The target is a DUF7793 domain-containing protein from a Gammaproteobacteria bacterium: MDRLETDKLTLLVVEGKYLHLTIHSDEEITLEDVPAVVEFLDQFTEPVPILIERRGRYSISAAVQIAMYKGTKRRLKAVAYLERDYLDSLLTRIARVSYFQHTKVKSFYTREDAVEWLKSAFNSAPIEPGPHDRNTE

The starting binder is a nanobody, numbered sequentially along its chain: QVQLQESGGGLVQSGGSLRLSCAASRNSFTLDYMGWYRQAPGNQRELVASILKTGETNYVDSVKGRFTISRDIAENTVYLQMNSLNPEDTAVYYCKGVEAGFLGNLDYWGKGTQVTVSS

Modelled complex:
Amino acid sequence: MDRLETDKLTLLVVEGKYLHLTIHSDEEITLEDVPAVVEFLDQFTEPVPILIERRGRYSISAAVQIAMYKGTKRRLKAVAYLERDYLDSLLTRIARVSYFQHTKVKSFYTREDAVEWLKSAFNSAPIEPGPHDRNTE
Amino acid sequence: QVQLQESGGGLVQSGGSLRLSCAASRNSFTLDYMGWYRQAPGNQRELVASILKTGETNYVDSVKGRFTISRDIAENTVYLQMNSLNPEDTAVYYCKGVEAGFLGNLDYWGKGTQVTVSS
Repeated sequence: MDRLETDKLTLLVVEGKYLHLTIHSDEEITLEDVPAVVEFLDQFTEPVPILIERRGRYSISAAVQIAMYKGTKRRLKAVAYLERDYLDSLLTRIARVSYFQHTKVKSFYTREDAVEWLKSAFNSAPIEPGPHDRNTE
Repeated sequence: QVQLQESGGGLVQSGGSLRLSCAASRNSFTLDYMGWYRQAPGNQRELVASILKTGETNYVDSVKGRFTISRDIAENTVYLQMNSLNPEDTAVYYCKGVEAGFLGNLDYWGKGTQVTVSS
């Protein structure tokens, strides 16, 4: 299906065109949260555009962030961050240089602007799970 | 992991000066953001001054012209020079460092240092 929902995060396929990751928990994101996200993204045969919305006041260690990035980076065509305030926006610009060398990354204050960038800049072809990810049983 | 240690707090008379220091434990890097925050009893913690890895600084209006944030890269230390102090500056001052990450920032907080400005 086009939805992953846990007690900490939601990952949606929106309009068949981009993914929307929302982290809504106030609890720590741990290594136990990584496999579900990686598996959800691995169902797609082509890199996909993603909107990342950091809604909760969660914590996440450097090791978990590296694991999440390494497990997902091949599936990331473009990354839009939805920012809560100006300080987060400044820090995202710095993170862009540190993490993303070959992936287009941009931050936005509104969902509308982020979605427009993801759709207009990165082809409107529908994203689909790959055939080998299907279970016909 | 990064540990932050504040020093330089204390009791000072109105109109006086203090210099706060915040030393980061990891000597071989500069945090992406360092900032001083303060919290008076019954109030929320508020930003006072910040400095980015790029050198860009920011100040809350109430301290502009009186406080200066700076850093010493060789000592891996950030300073807050506080001049023309008044009783309204009385608070616990916290150092915050931030390392930018993929899904979230890695926030580091010091334990705080008390600044008390007497009349």

All the structures and outcomes below are computed predictions, judged at the binding interface, and none has been measured.

What happens when the binder's CDR3 takes F102Y/L103Q/G104V?

The predicted effect is strongly negative. In the template, the best design so far, Phe102 lies among the target's Met68, Tyr69, Leu76, Tyr99 and Phe100, and Leu103 among its Ile23, Ile52, Ile60 and Met68. Both, along with Gly104, form backbone hydrogen bonds to the target's Gln65. The candidate has no reliable pose. Polar groups may be unwelcome in these greasy surroundings, but no single substitution can be blamed.

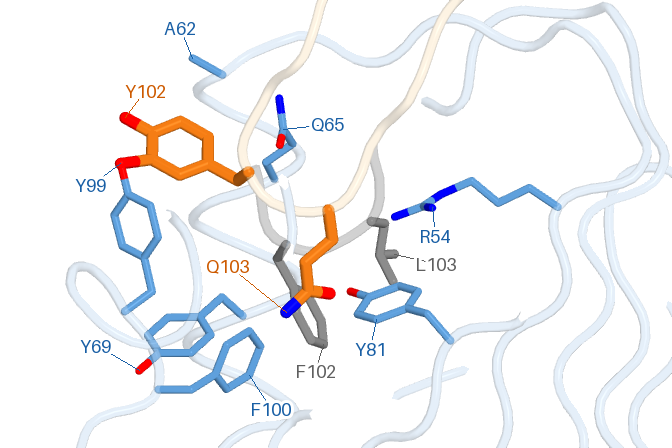
F102Y and L103Q near the target's Gln65, Tyr69 and Tyr99, with old side chains in gray, new ones in orange and target residues in blue. Throughout, dashed lines are the polar contacts of just the one model drawn; the text follows the consensus of the predictions, so the two can differ.

How does V98I in CDR3 compare?

It is level with the template by the score. Val98 only grazes the target's Leu91, whereas the longer isoleucine rests against it. The binder's Leu52 also picks up the target's Ile94, and its Glu56 forms a salt bridge with the target's Arg93. These additions bring no net gain, and the template stays.

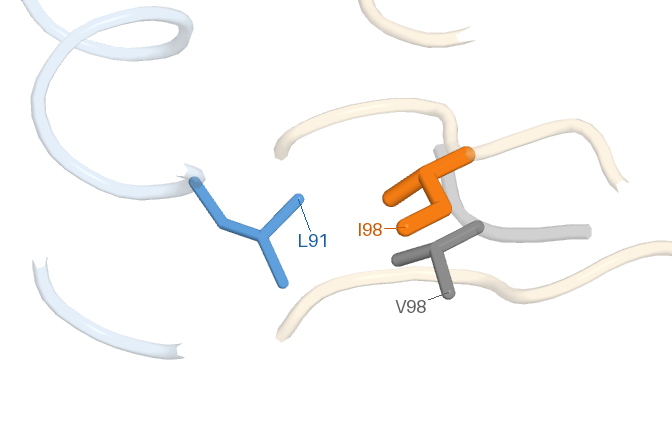
V98I beside the target's Leu91.

What does L103Y do?

It comes out far behind in the prediction. Leucine fits among three target isoleucines and Met68, while the tyrosine candidate cannot be placed with confidence. A rigid ring tipped with a hydroxyl is probably a poor match for this aliphatic pocket.

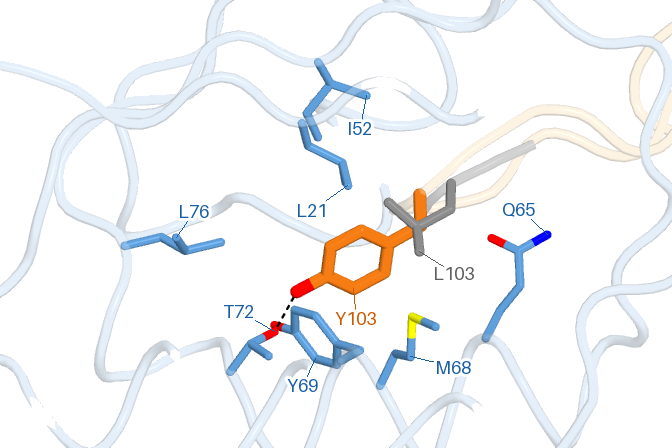
L103Y with the target's Leu21, Ile52, Met68 and Tyr69.

What about A100S/F102Y/L103E?

The result is a large predicted loss, with no dependable pose. The binder's Ala100, which touches the target's Ala95, gains a hydroxyl, as does Phe102, and a carboxylate replaces the nonpolar Leu103. Burying that charge is likely to be costly, though the three effects cannot be separated.

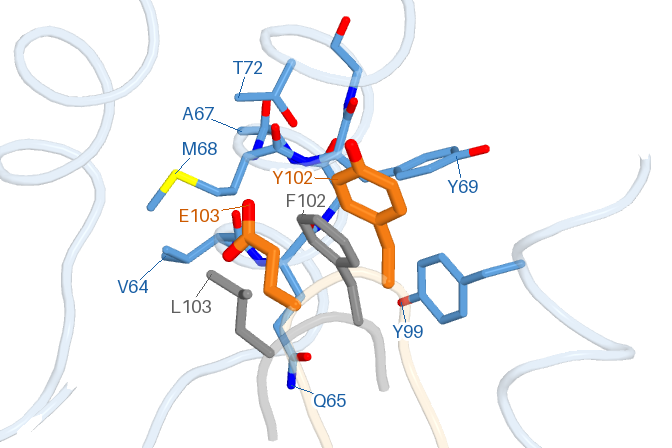
F102Y and L103E, overlaid on the template's pose, near the target's Gln65, Met68 and Tyr69.

How does the CDR3 loop respond to A100L/N105W/L106W?

This candidate is inferior by the score. In the template, Ala100 meets the target's Ala95, Asn105 its Leu91, and Leu106 its Ser61 and Ala62. All three side chains grow, and the pose becomes uncertain. Their combined bulk may be more than the site can hold.

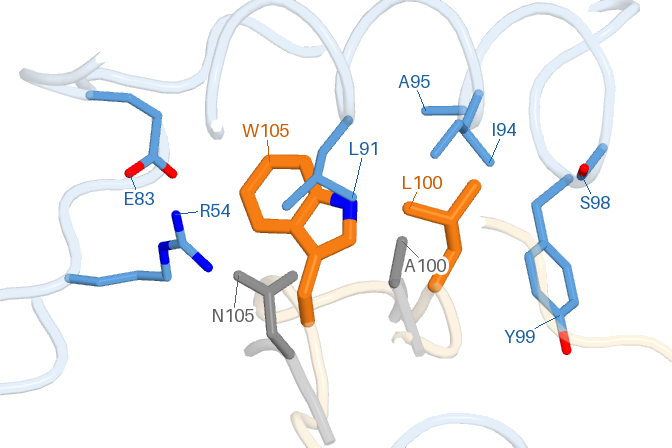
N105W and A100L near the target's Leu91, Ile94 and Ala95.

Where does A100G/G101F/L106F land?

It falls behind the template in the prediction. The binder loses the Ala100 methyl that meets the target's Ala95, and gains rings at position 106 and at Gly101, which only skims the target's Gln65, Ala95 and Tyr99. No trustworthy pose emerges. Moving a glycine and adding two rings could reshape the loop, but the cause is unresolved.

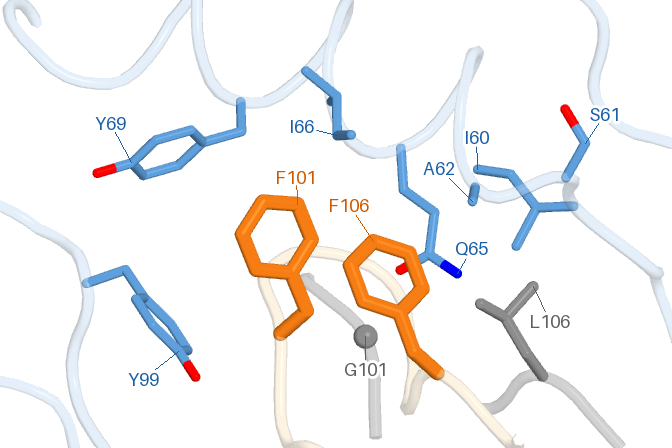
G101F and L106F near the target's Ala62, Gln65 and Tyr99.

What is the effect of L103M?

It is predicted to destabilize the complex, though less severely than tyrosine at this position. Methionine is still hydrophobic, yet the candidate has no settled pose. The pocket formed by the target's Ile23, Ile52, Ile60 and Met68 seems to favor leucine's compact, branched shape as well as its greasiness.

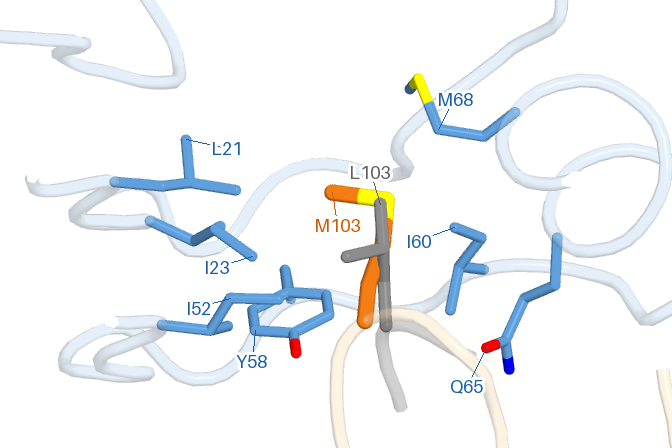
L103M among the target's Ile23, Ile52, Ile60 and Met68.

And L103R?

The predicted effect is sharply negative, and the binder cannot be reliably placed. Arginine is long and charged, and the nonpolar side chains surrounding Leu103 presumably cannot repay the cost of stripping water from it.

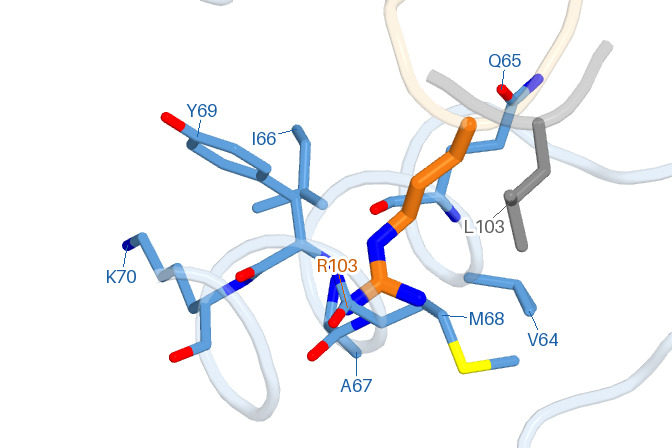
L103R, overlaid on the template's pose, near the target's Gln65, Met68 and Tyr69.

What does L106Q change in CDR3?

The score is essentially unchanged. Leu106 leans on the target's Ser61 and Ala62, and glutamine trades those contacts for a hydrogen bond to the backbone of the target's Ile60. The binder's Asn105 also gains a hydrogen bond to the target's Asp88. On this template the exchange appears even, and it is not carried forward.

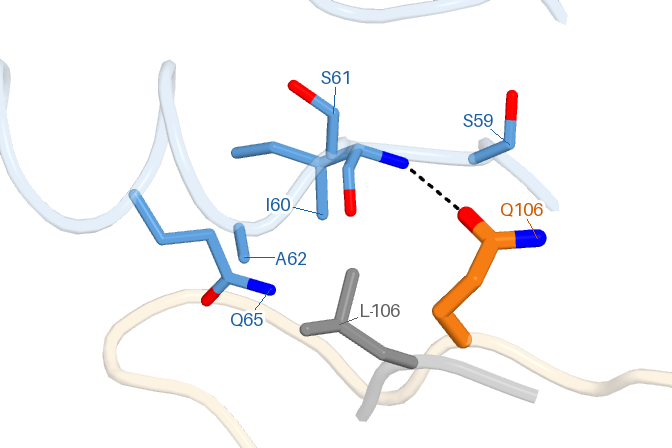
L106Q beside the target's Ile60, Ser61 and Ala62.

How does G104M fare?

It comes out ahead in the prediction and becomes the template. Glycine offers only a backbone hydrogen bond to the target's Gln65. Methionine keeps that bond and lays its side chain along the target's Tyr58, Ser59 and Ile60, probably covering surface that glycine leaves unused. The binder's Gly101 and Asn105 gain hydrogen bonds to the target's Arg96, and Asn105 another to Asp88, while Leu103 gives up its contact with Ile60.

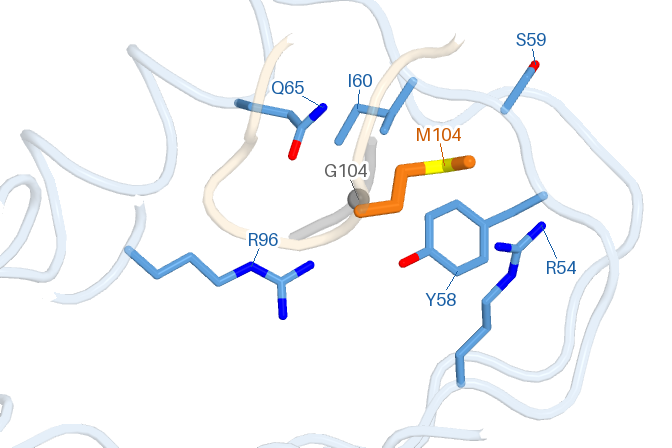
G104M with the target's Tyr58, Ser59, Ile60 and Gln65.

With Met104 in place, what does L103K do?

It is far inferior by the score. Leu103 still nestles against the target's Ile23, Ile52 and Met68, whereas lysine leaves the pose undetermined. As with the other replacements here, the pocket seems to miss leucine's shape, and a buried charge probably adds to the cost.

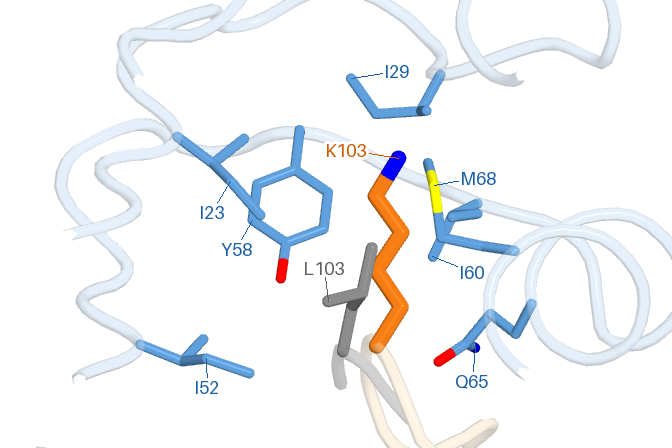
L103K, overlaid on the template's pose, near the target's Ile23, Ile52 and Met68.

What comes of L52V/T54G in CDR2 together with V98I in CDR3?

The combination is a predicted gain, and all three are carried forward. Val52 keeps leucine's contacts with the target's Leu90 and Ile94, Gly54 gives up threonine's faint touch on Ile94, and Ile98 reaches the target's Leu87 as well as Leu91. The binder's Asp32 shifts from the target's Ala95 to Ile94, Gly101 moves its backbone hydrogen bond from Arg96 to Arg54, and Leu103 loses Ile23. The binder may sit better along this hydrophobic helical face, but V98I alone was neutral earlier, and the credit cannot be assigned.

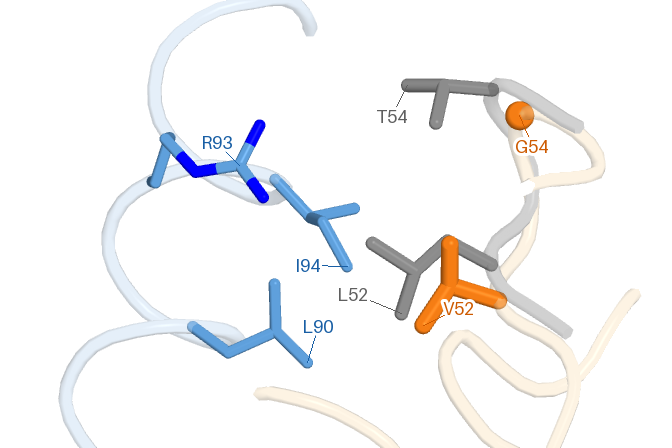
L52V and T54G near the target's Leu90, Arg93 and Ile94.

What happens with V52L/M104G/L106Q, which includes two returns to starting residues?

This set is predicted to destabilize the complex greatly. Leu52 only brushes the target's Arg93 and Ile94, Gly104 lacks methionine's contacts with Tyr58 and Ile60, and Gln106 leaves Ala62 and hardly reaches Ile60. Hydrogen bonds to the target's Arg54 and Asp88 also disappear. The binder's Leu103 regains Ile23 and Ile60, and its Ala100 meets Leu91, but these apparently do not compensate. Each substitution's share is unknown.

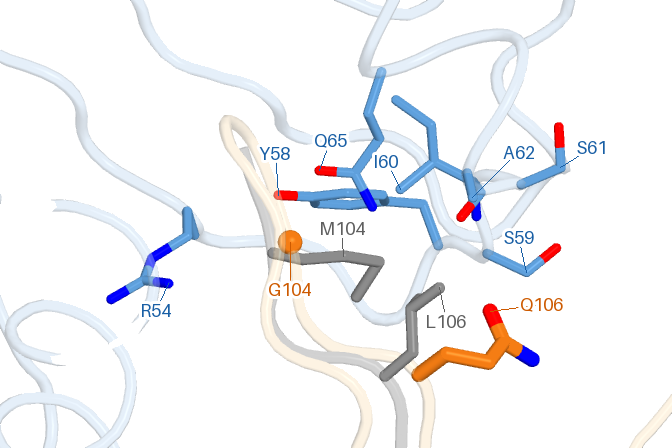
M104G and L106Q near the target's Tyr58, Ile60 and Ala62.

What does F29S do in CDR1?

It makes no appreciable difference to the prediction. Neither phenylalanine nor serine holds a consistent contact with the target on this template, which probably explains the tie. Phe29 stays.

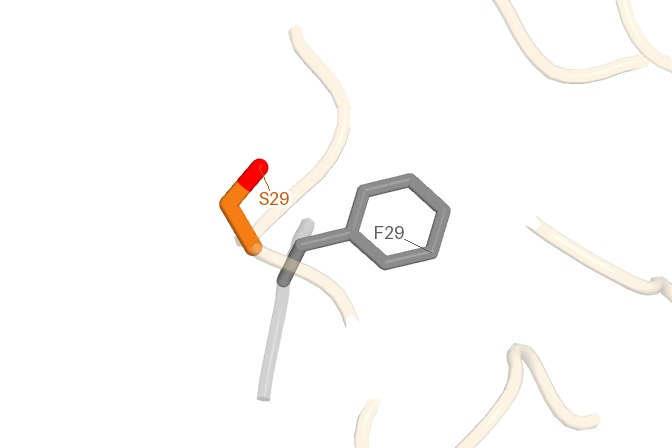
F29S, with no target residue close enough to be drawn.

How does E99L in CDR3 turn out?

It is superior by the score and joins the template. Glutamate and leucine both make only glancing contact with the target's Ala62, so direct contacts do not explain the gain. Elsewhere, the binder's Phe29 now settles against Ala62, and its Ala100 against the target's Leu91. Removing the charge may help these nonpolar groups draw together.

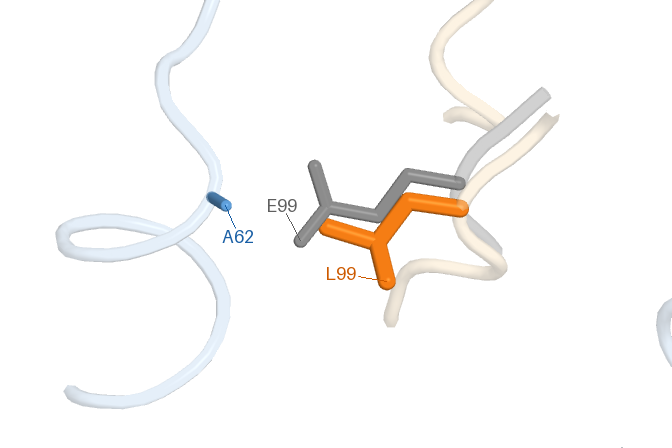
E99L beside the target's Ala62.

What follows from L106R?

The candidate drops well behind in the prediction. Leu106 sits against the target's Ala62, while arginine only skims Ile60, Ser61, Ala62 and Gln65. The binder's Tyr33 loses the target's Leu91, and the backbone hydrogen bonds from Phe102 to Tyr99 and from Leu103 to Arg54 vanish. Leu103 bonds to the target's Tyr58 instead, and Met104 adds Ser59. This spread of changes suggests that Leu106 helps seat the loop in the current template.

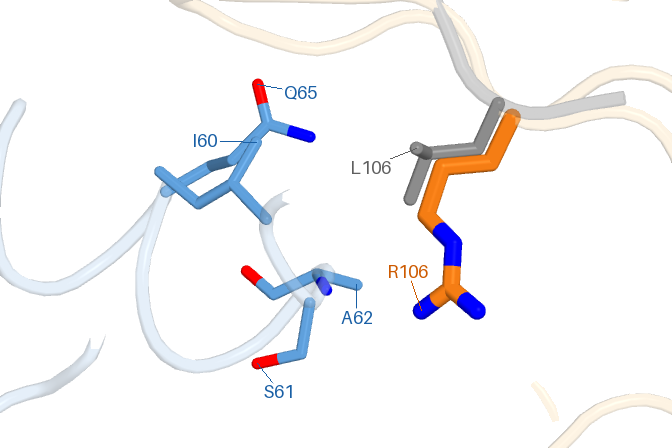
L106R with the target's Ile60, Ser61, Ala62 and Gln65.

What does L106Q do on the present template?

Here it is a large predicted loss. Glutamine again exchanges the contact with the target's Ala62 for a hydrogen bond to the Ile60 backbone. As with arginine, the binder's Tyr33 loses the target's Leu91, and its Phe102 loses the backbone bond to Tyr99. The same substitution was neutral in the starting design, so the accumulated changes seem to have made the interface more dependent on leucine.

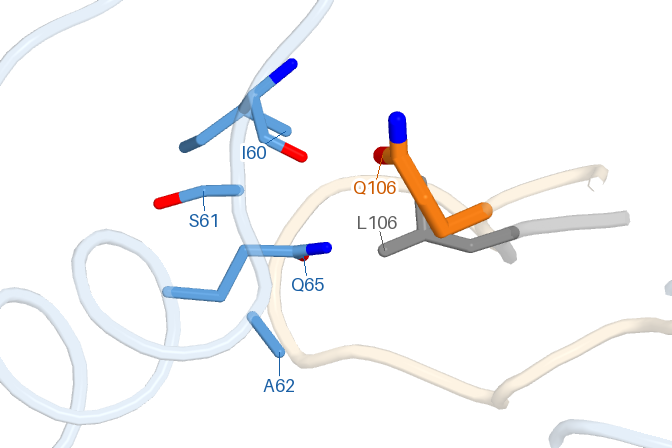
L106Q with the target's Ile60, Ser61, Ala62 and Gln65.

Which design is best overall?

It carries L52V/T54G/V98I/E99L/G104M, is far superior to the start by the score, and has a confidently predicted interface: QVQLQESGGGLVQSGGSLRLSCAASRNSFTLDYMGWYRQAPGNQRELVASIVKGGETNYVDSVKGRFTISRDIAENTVYLQMNSLNPEDTAVYYCKGILAGFLMNLDYWGKGTQVTVSS

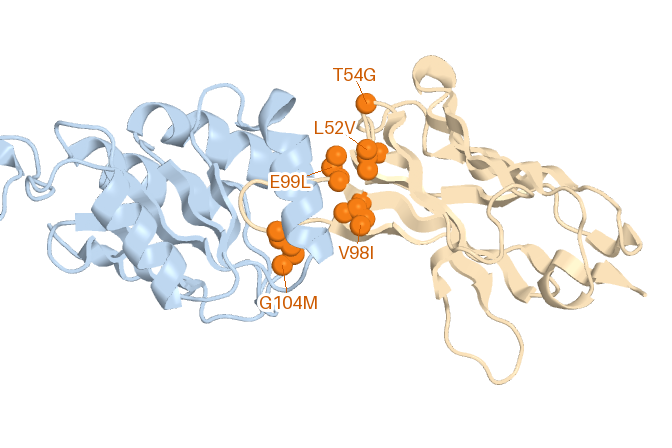
The final complex, with the target in pale blue, the binder in pale orange and the side chains that differ from the start as orange spheres.

What does this target want from a binder?

The predictions favor a hydrophobic CDR3 tip held by backbone hydrogen bonds. The binder's Phe102 lies among the target's Ile52, Met68, Tyr69, Leu76 and Tyr99, its Leu103 meets Ile52 and Met68, and its Met104 covers Tyr58 and Ile60. All three bond to the target's Gln65 through their backbones, and further bonds from the loop reach Arg54, Tyr81 and Tyr99. Position 103 favors leucine over every alternative tried, and position 104 favors methionine over glycine. Phenylalanine is the safer choice at 102, although tyrosine was never tried there alone.

Around this core, the favored side chains are mostly nonpolar. The binder's Tyr33 and Ile98 cover the target's Leu87 and Leu91, its Val52 and Asp32 meet Ile94, and its Phe29 and Leu106 meet Ala62. The binder's Asn105 supplies a hydrogen bond to the target's Asp88, and leucine is preferred to glutamate at binder position 99.

The predictions argue against charge or an aromatic ring at binder position 103, against several bulky additions to CDR3 at once, and against glutamine or arginine at 106 once the other substitutions are in place.